The target is a bacterial zinc finger CHC2-type domain-containing protein, or possibly one domain of it. The binding site combines its N-terminus, several loops rich in aromatic residues and prolines, and a largely nonpolar helical patch. The binder is a 121-residue nanobody.

Target sequence: MIEAPWTDAQVENLNRWQQSGHVHPFTCPNHHDASRVLIAKPDGWHCPGCEYTQTWAHAGMVLGPPPDPFQGLRR

Starting design: QVQLQESGGGLEQPGGSLRLSCATSGVTLSSYEIGWYRQAPGKQRELVATFFSEDYPYYADFVEGRFTISRDNAKNTVYLQMNGLRPEDTAVYYCHAVLQGGYAPRPAEYWGQGTQVTVSS

Co-folded model of the target and the binder:
Amino acid sequence: MIEAPWTDAQVENLNRWQQSGHVHPFTCPNHHDASRVLIAKPDGWHCPGCEYTQTWAHAGMVLGPPPDPFQGLRR
Amino acid sequence: QVQLQESGGGLEQPGGSLRLSCATSGVTLSSYEIGWYRQAPGKQRELVATFFSEDYPYYADFVEGRFTISRDNAKNTVYLQMNGLRPEDTAVYYCHAVLQGGYAPRPAEYWGQGTQVTVSS
Repeated sequence: MIEAPWTDAQVENLNRWQQSGHVHPFTCPNHHDASRVLIAKPDGWHCPGCEYTQTWAHAGMVLGPPPDPFQGLRR
Repeated sequence: QVQLQESGGGLEQPGGSLRLSCATSGVTLSSYEIGWYRQAPGKQRELVATFFSEDYPYYADFVEGRFTISRDNAKNTVYLQMNGLRPEDTAVYYCHAVLQGGYAPRPAEYWGQGTQVTVSS
């Protein structure tokens, strides 16, 4: 696990990961109508729909997702 | 139940090579981030290399291309090939696993017992 704070490059890679489709994205545990998909900022993950945050990421995520894994399936 | 067992540590000379093995049970290798941490005496445990999935190895900057993480899914085993060993690589090396995914709460982290790597000065 890699703890916040994260560099701008790491934040960009973490947010690319959230849209990658490789696994379920990191999500907020709270129930609300807004999106629960977390957004990375330098100080941690933030929920767009509430004040939930978390400060850890998988070490592999900070490199960003691989080439789209569905490229092999769609090619 | 997750179990991690390291082996392959030992004494080596500077510039030498070792291959560490982590035998796993209770994990599906493709569902876990699995890798290696190390801890030298008096220091904090630090990440060496990890596999988030079979296509995403991460290496700490100090590895400098000398180590390669790999796995054999048929044997449920993760490896760390260590080349160009230096005295500062002397540490206990721990296998580490954590379930992939972004669900709260924080996923549990699993550790092996460690294997000693000693590089003579």

All structures and binding effects described here are computed predictions, not measurements. Numbering is sequential along each chain, with no antibody scheme. Residues are the binder's unless labelled as the target's.

## Round 1: F52->I + V98->A

F52 in CDR2 rests against target W17, H58, G60 and M61, while V98 in CDR3 touches target M1 and H58. Relative to the starting design, the pair makes the nanobody a poorer predicted binder.

No reliable bound structure emerges. Both mutations remove nonpolar surface, which may loosen the fit around target H58. The start remains the working design.

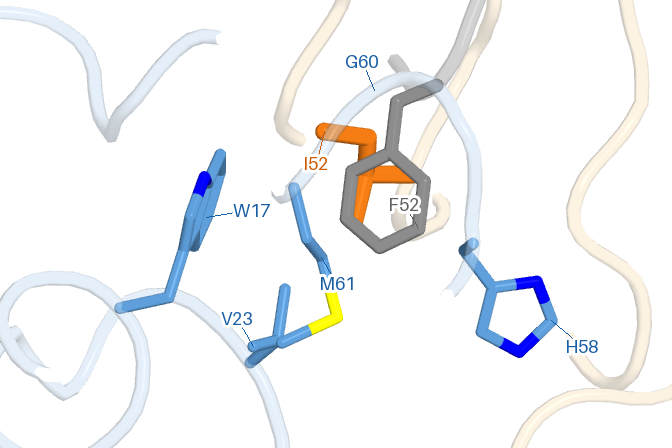
F52->I near target W17, H58, G60 and M61, with the old side chain gray, the new one orange and target residues blue. Dashes in these pictures mark polar contacts in a single prediction; the discussion ignores those that don't recur across predictions.

## Round 2: F52->L + R106->Y

F52 lies on the patch around target W17, and R106 in CDR3 forms a salt bridge with target E3 while leaning on target W56. As a result of these mutations, predicted affinity decreases.

The variant cannot be placed with confidence. Leucine lacks a flat ring and tyrosine cannot form a salt bridge, so either could be responsible.

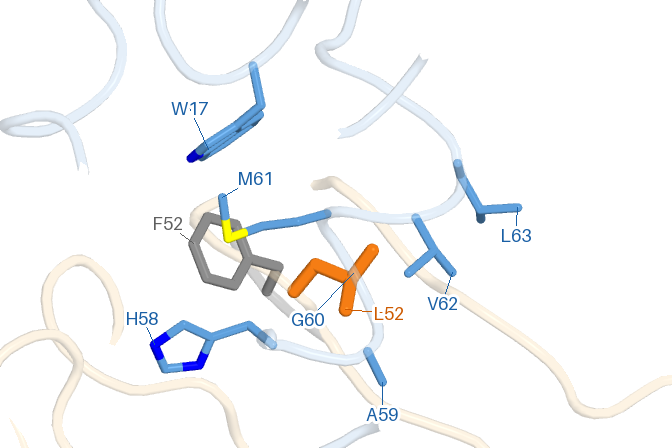
F52->L laid onto the earlier pose, near target W17, H58, G60 and M61.

## Round 3: G101->D + Y103->E

In CDR3, the G101 backbone hydrogen-bonds to target H58, and Y103 grazes target T27. The variant's predicted affinity is lower than the working design's.

Its binding geometry is uncertain. Losing glycine's flexibility may disturb the backbone bond, or two acidic groups may be costly to draw out of water.

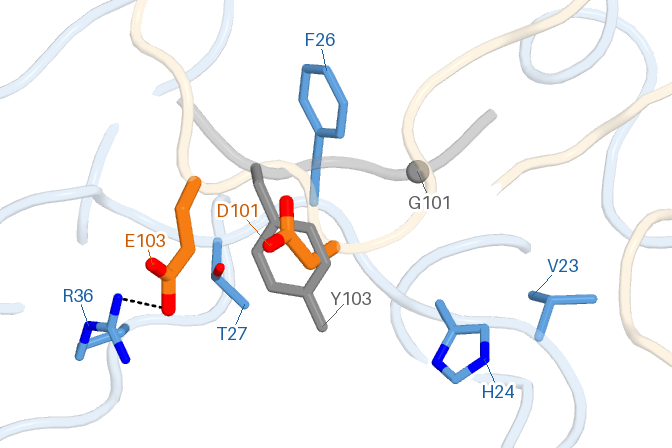
G101->D + Y103->E near target H24, F26, T27 and R36.

## Round 4: L99->Q + P107->T

L99 brushes target H58, and P107, also in CDR3, sits against target M1. When both mutations enter the working design, modelled binding is weakened.

There is no dependable pose to explain this. Threonine may give up both the loop rigidity and the nonpolar contact that proline supplies.

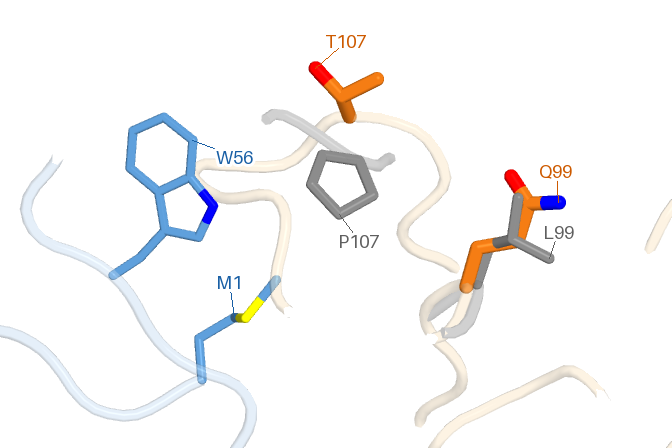
L99->Q + P107->T laid onto the earlier pose, near target M1 and W56.

## Round 5: S53->D + Y103->G

S53 in CDR2 has no lasting target contact, and Y103 only skims target T27. This pair improves predicted affinity and becomes part of the working design.

D53 still makes no steady contact. G103 lightly meets target F26, Q54 and W56, and framework L47 gains contact with target I2. Removing a bulky, little-used ring may let CDR3 settle better, though the aspartate could also contribute.

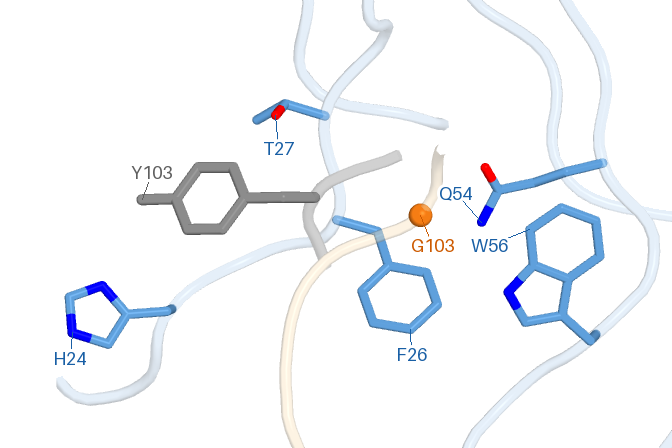
Y103->G near target F26, T27, Q54 and W56.

## Round 6: Y32->E

Y32 in CDR1 makes no steady contact with the target. Relative to the working design, the mutation makes the nanobody a far poorer predicted binder.

No convincing complex is found, and direct contacts do not explain the loss. The ring may support the binding loops from within, or the added charge may be unfavorable.

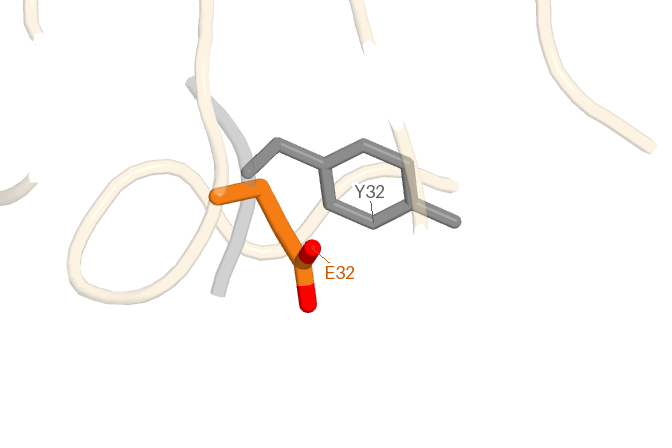
Y32->E laid onto the earlier pose, with no target residue close enough to draw.

## Round 7: F52->I

In the working design, F52 contacts target W17, H58 and G60. As a result of this single mutation, computed affinity decreases.

I52 keeps target W17 and G60 but misses target H58. Elsewhere, L47 and Y58 lose target I2, and Y58 also loses target A59. The smaller, branched side chain probably seats this face of the nanobody less well than the ring does.

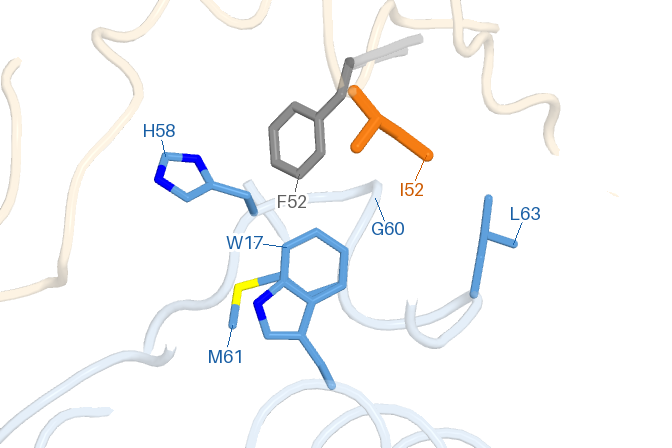
F52->I near target W17, H58, G60 and M61.

## Round 8: L99->M + G103->L

L99 makes glancing contact with target H58, as G103 does with target F26, Q54 and W56. The variant's modelled affinity is lower than the working design's.

M99 gains a backbone hydrogen bond to target H58, and E109 bonds to the backbone of target M1, but L103 finds no steady partner. L47 and Y58 again lose target I2, and Y58 exchanges target A59 for target G60. Bulk at 103 may shift the binder enough to outweigh the new bonds.

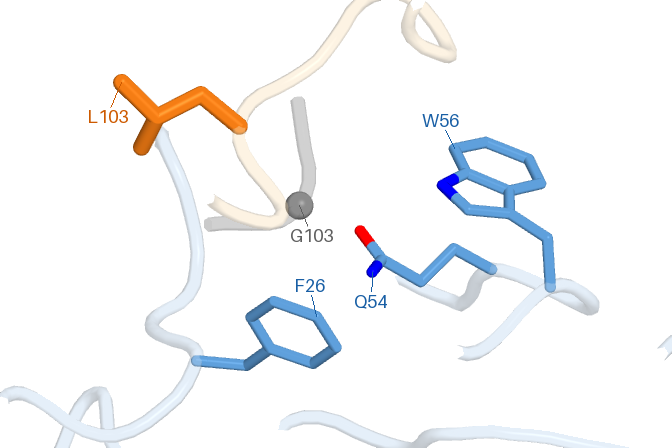
G103->L near target F26, Q54 and W56.

## Round 9: Y56->R + L99->D

Y56 in CDR2 lies against target P67, and L99 just reaches target H58. When the pair is introduced, predicted binding is essentially unchanged, so the working design stays as it is.

R56 contacts target L63 and P66 and hydrogen-bonds to the backbone of target G64. The D99 backbone bonds to target H58. Both positions may be tolerant, although a gain at one could hide a loss at the other.

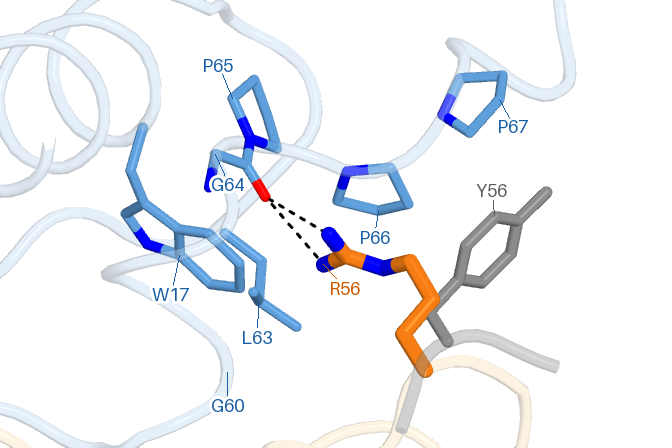
Y56->R near target L63, G64, P66 and P67.

## Round 10: Y58->L + G101->D

Y58 in CDR2 spans target I2, A59, V62 and L63, while the G101 backbone bonds to target H58. This pair greatly weakens predicted affinity.

The variant has no trustworthy pose. Leucine probably covers the broad nonpolar patch less fully, but G101->D also featured in the round 3 loss and may share the blame.

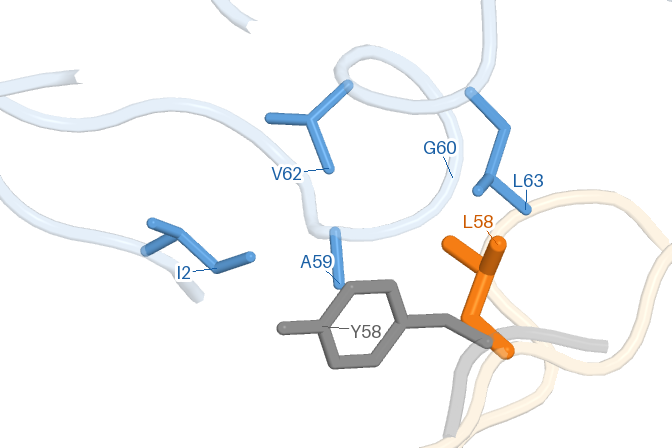
Y58->L laid onto the earlier pose, near target I2, A59, V62 and L63.

## Round 11: G101->L + R106->F

G101 supplies its backbone bond to target H58, and R106 pairs with target E3 while touching target M1 and W56. Relative to the working design, the mutations yield a much poorer predicted binder.

The bound arrangement is unresolved. Phenylalanine cannot replace the charge pairing, and a side chain at 101 may crowd or strain the loop.

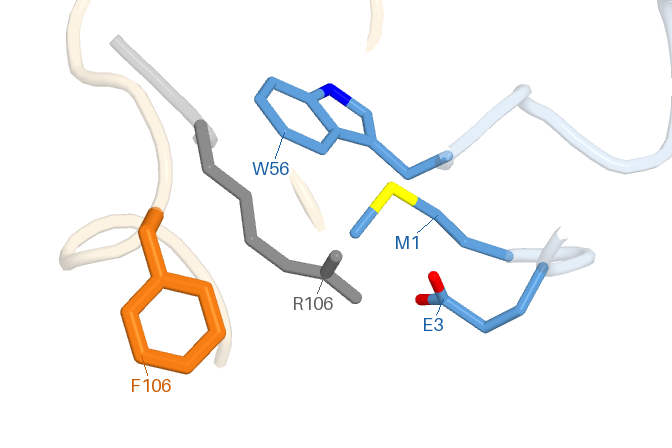
R106->F laid onto the earlier pose, near target M1, E3 and W56.

## Round 12: L99->W + P107->I

L99 sits at the fringe of target H58, and P107 now rests on target W56. As a result of the two mutations, expected affinity decreases sharply.

No pose is reliable. Tryptophan may be too large, but since 99 accepts aspartate in round 9 and both variants lacking P107 fare worse, proline's hold on the loop is also a plausible explanation.

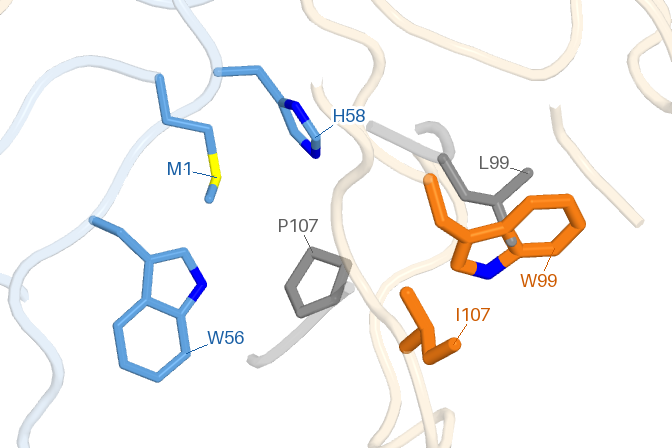
L99->W + P107->I laid onto the earlier pose, near target M1, W56 and H58.

## Round 13: Y58->F + G103->Y

Y58 covers target I2, A59, V62 and L63, and G103 grazes target F26, Q54 and W56. Compared with the working design's, the variant's computed affinity is lower.

F58 instead contacts target W17, G60, L63 and P66, while Y103 skims target T27 and Q54. Hydrogen bonds appear at L99, G102 and E109, but L47, V98 and A104 lose their packing against target I2, H58 and P29, respectively. Either the missing hydroxyl or the restored ring could cause this apparent reseating.

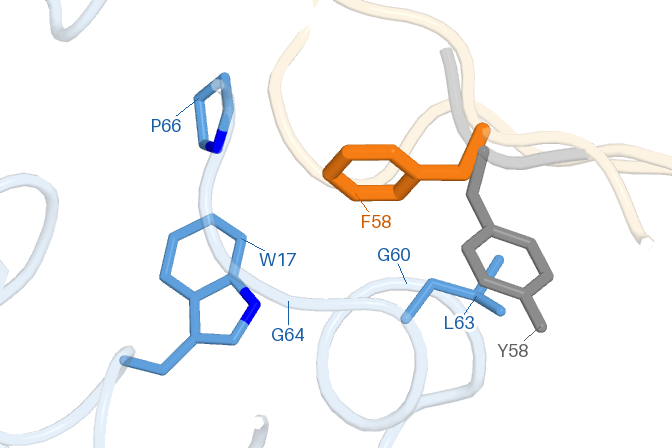
Y58->F near target W17, G60, L63 and P66, with the old binder laid onto the new pose.

## Round 14: G103->F + A104->K

G103 lightly touches target F26, Q54 and W56, and its neighbor A104 fits against target P29 and Y52. When these mutations are introduced, predicted binding is weakened.

F103 takes over target P29, K104 hydrogen-bonds with target Y52 and T53, and G102 bonds to target Y52. However, framework Y37 loses its bond to target M1, L47 leaves target I2, and Y56 leaves target P67. A bulkier loop tip seems to gain local contacts at the expense of distant ones.

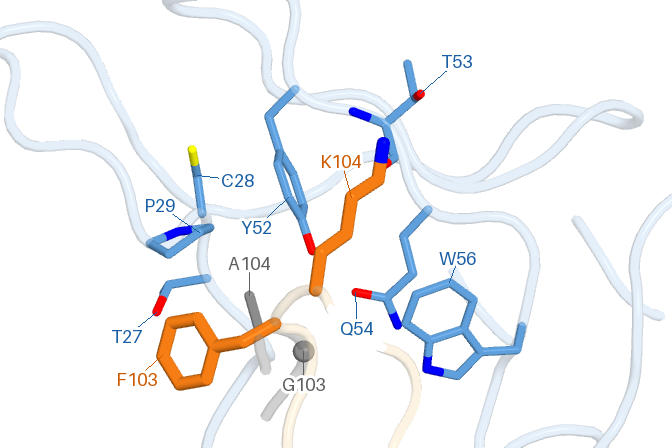
G103->F + A104->K near target P29, Y52, T53 and W56.

## Round 15: R106->P

R106 holds the salt bridge to target E3 and lies along target M1 and W56. This mutation alone severely weakens predicted affinity.

The variant cannot be positioned reliably. Proline removes the charge and long side chain while restricting the backbone, and any of these may matter.

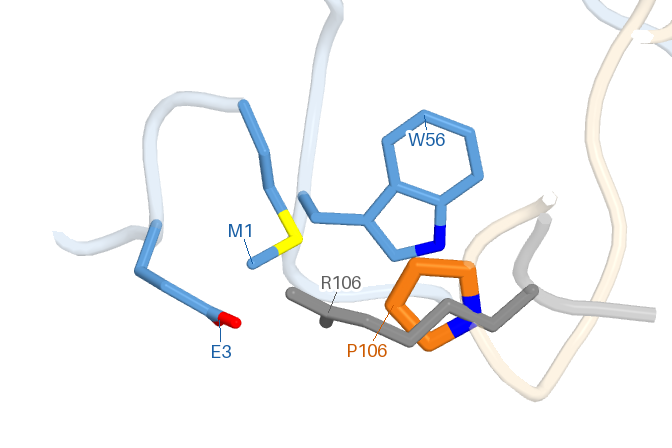
R106->P near target M1, E3 and W56.

## Round 16: I34->L + T50->S

I34 in CDR1 has no stable target contact, and T50 in CDR2 brushes target A59. Relative to the working design, the pair makes the nanobody a better predicted binder, and both mutations are kept.

L34 remains out of steady contact and S50 still only brushes target A59, so contacts do not explain the gain. A subtle adjustment beneath the loops is possible.

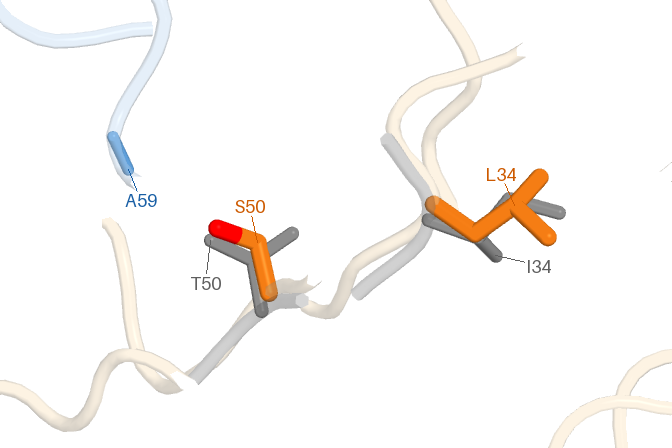
I34->L + T50->S with target A59.

## Round 17: Q100->M

Q100 in CDR3 makes only marginal contact with target H58. As a result of the mutation, predicted affinity increases, and M100 joins the working design.

M100 nestles against target W17 and H58, and G102 gains a backbone-to-backbone hydrogen bond with target T27. E33 loses its hydrogen bond to target H58, and F52 loses contact with target H58 and M61. Flexible, nonpolar methionine probably suits the two aromatic rings better than glutamine's amide does.

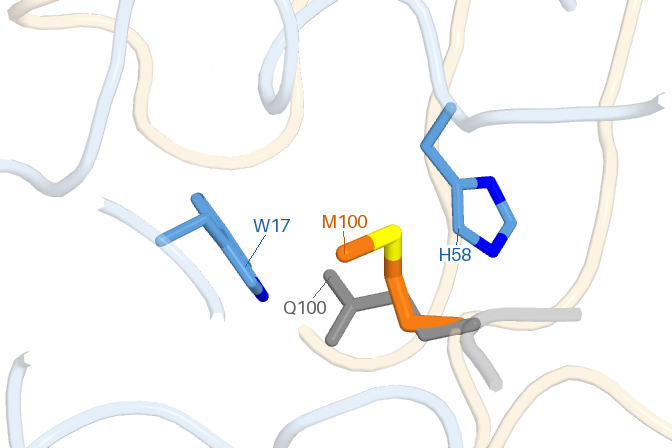
Q100->M near target W17 and H58.

## The resulting design

The best design carries I34->L + T50->S + S53->D + Q100->M + Y103->G. It is predicted to bind far better than the start, with moderate confidence in the modelled interface.

Final sequence: QVQLQESGGGLEQPGGSLRLSCATSGVTLSSYELGWYRQAPGKQRELVASFFDEDYPYYADFVEGRFTISRDNAKNTVYLQMNGLRPEDTAVYYCHAVLMGGGAPRPAEYWGQGTQVTVSS

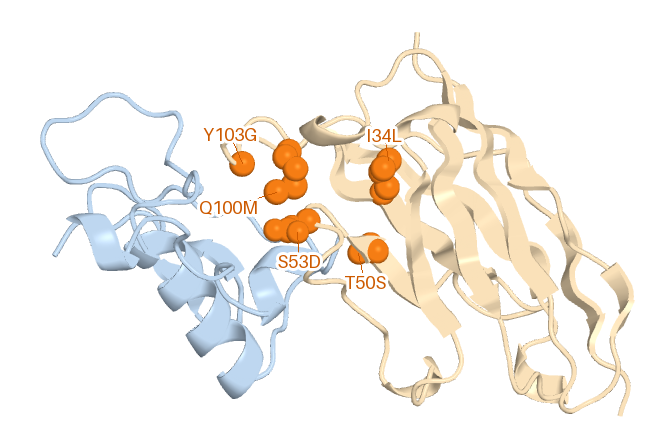
The final complex, with the target pale blue, the binder pale orange and side chains that differ from the start as orange spheres.

## What the predictions favor

On the target's helical patch, the predictions favor methionine at 100 against target W17 and H58, and tyrosine at 58 across target I2, A59, V62 and L63. E33, never varied, hydrogen-bonds to the backbone of target A59 and G60. Phenylalanine is preferred to isoleucine at 52, though that comparison predates M100.

Near the target's N-terminus, they favor arginine at 106 for target E3 and W56, and probably proline at 107. Y37, V98, P107 and E109 surround target M1, and L47 meets target I2, a contact lost in several weaker variants. The CDR3 tip appears best kept small, with glycines at 101 to 103 and alanine at 104, although the evidence comes from paired mutations and G102 is untested. L34 and S50 are favored together, as is D53 with G103.

The predictions argue against replacing R106, putting glutamate at 32, enlarging the CDR3 tip, or accepting new hydrogen bonds at the cost of packing around the target's N-terminus.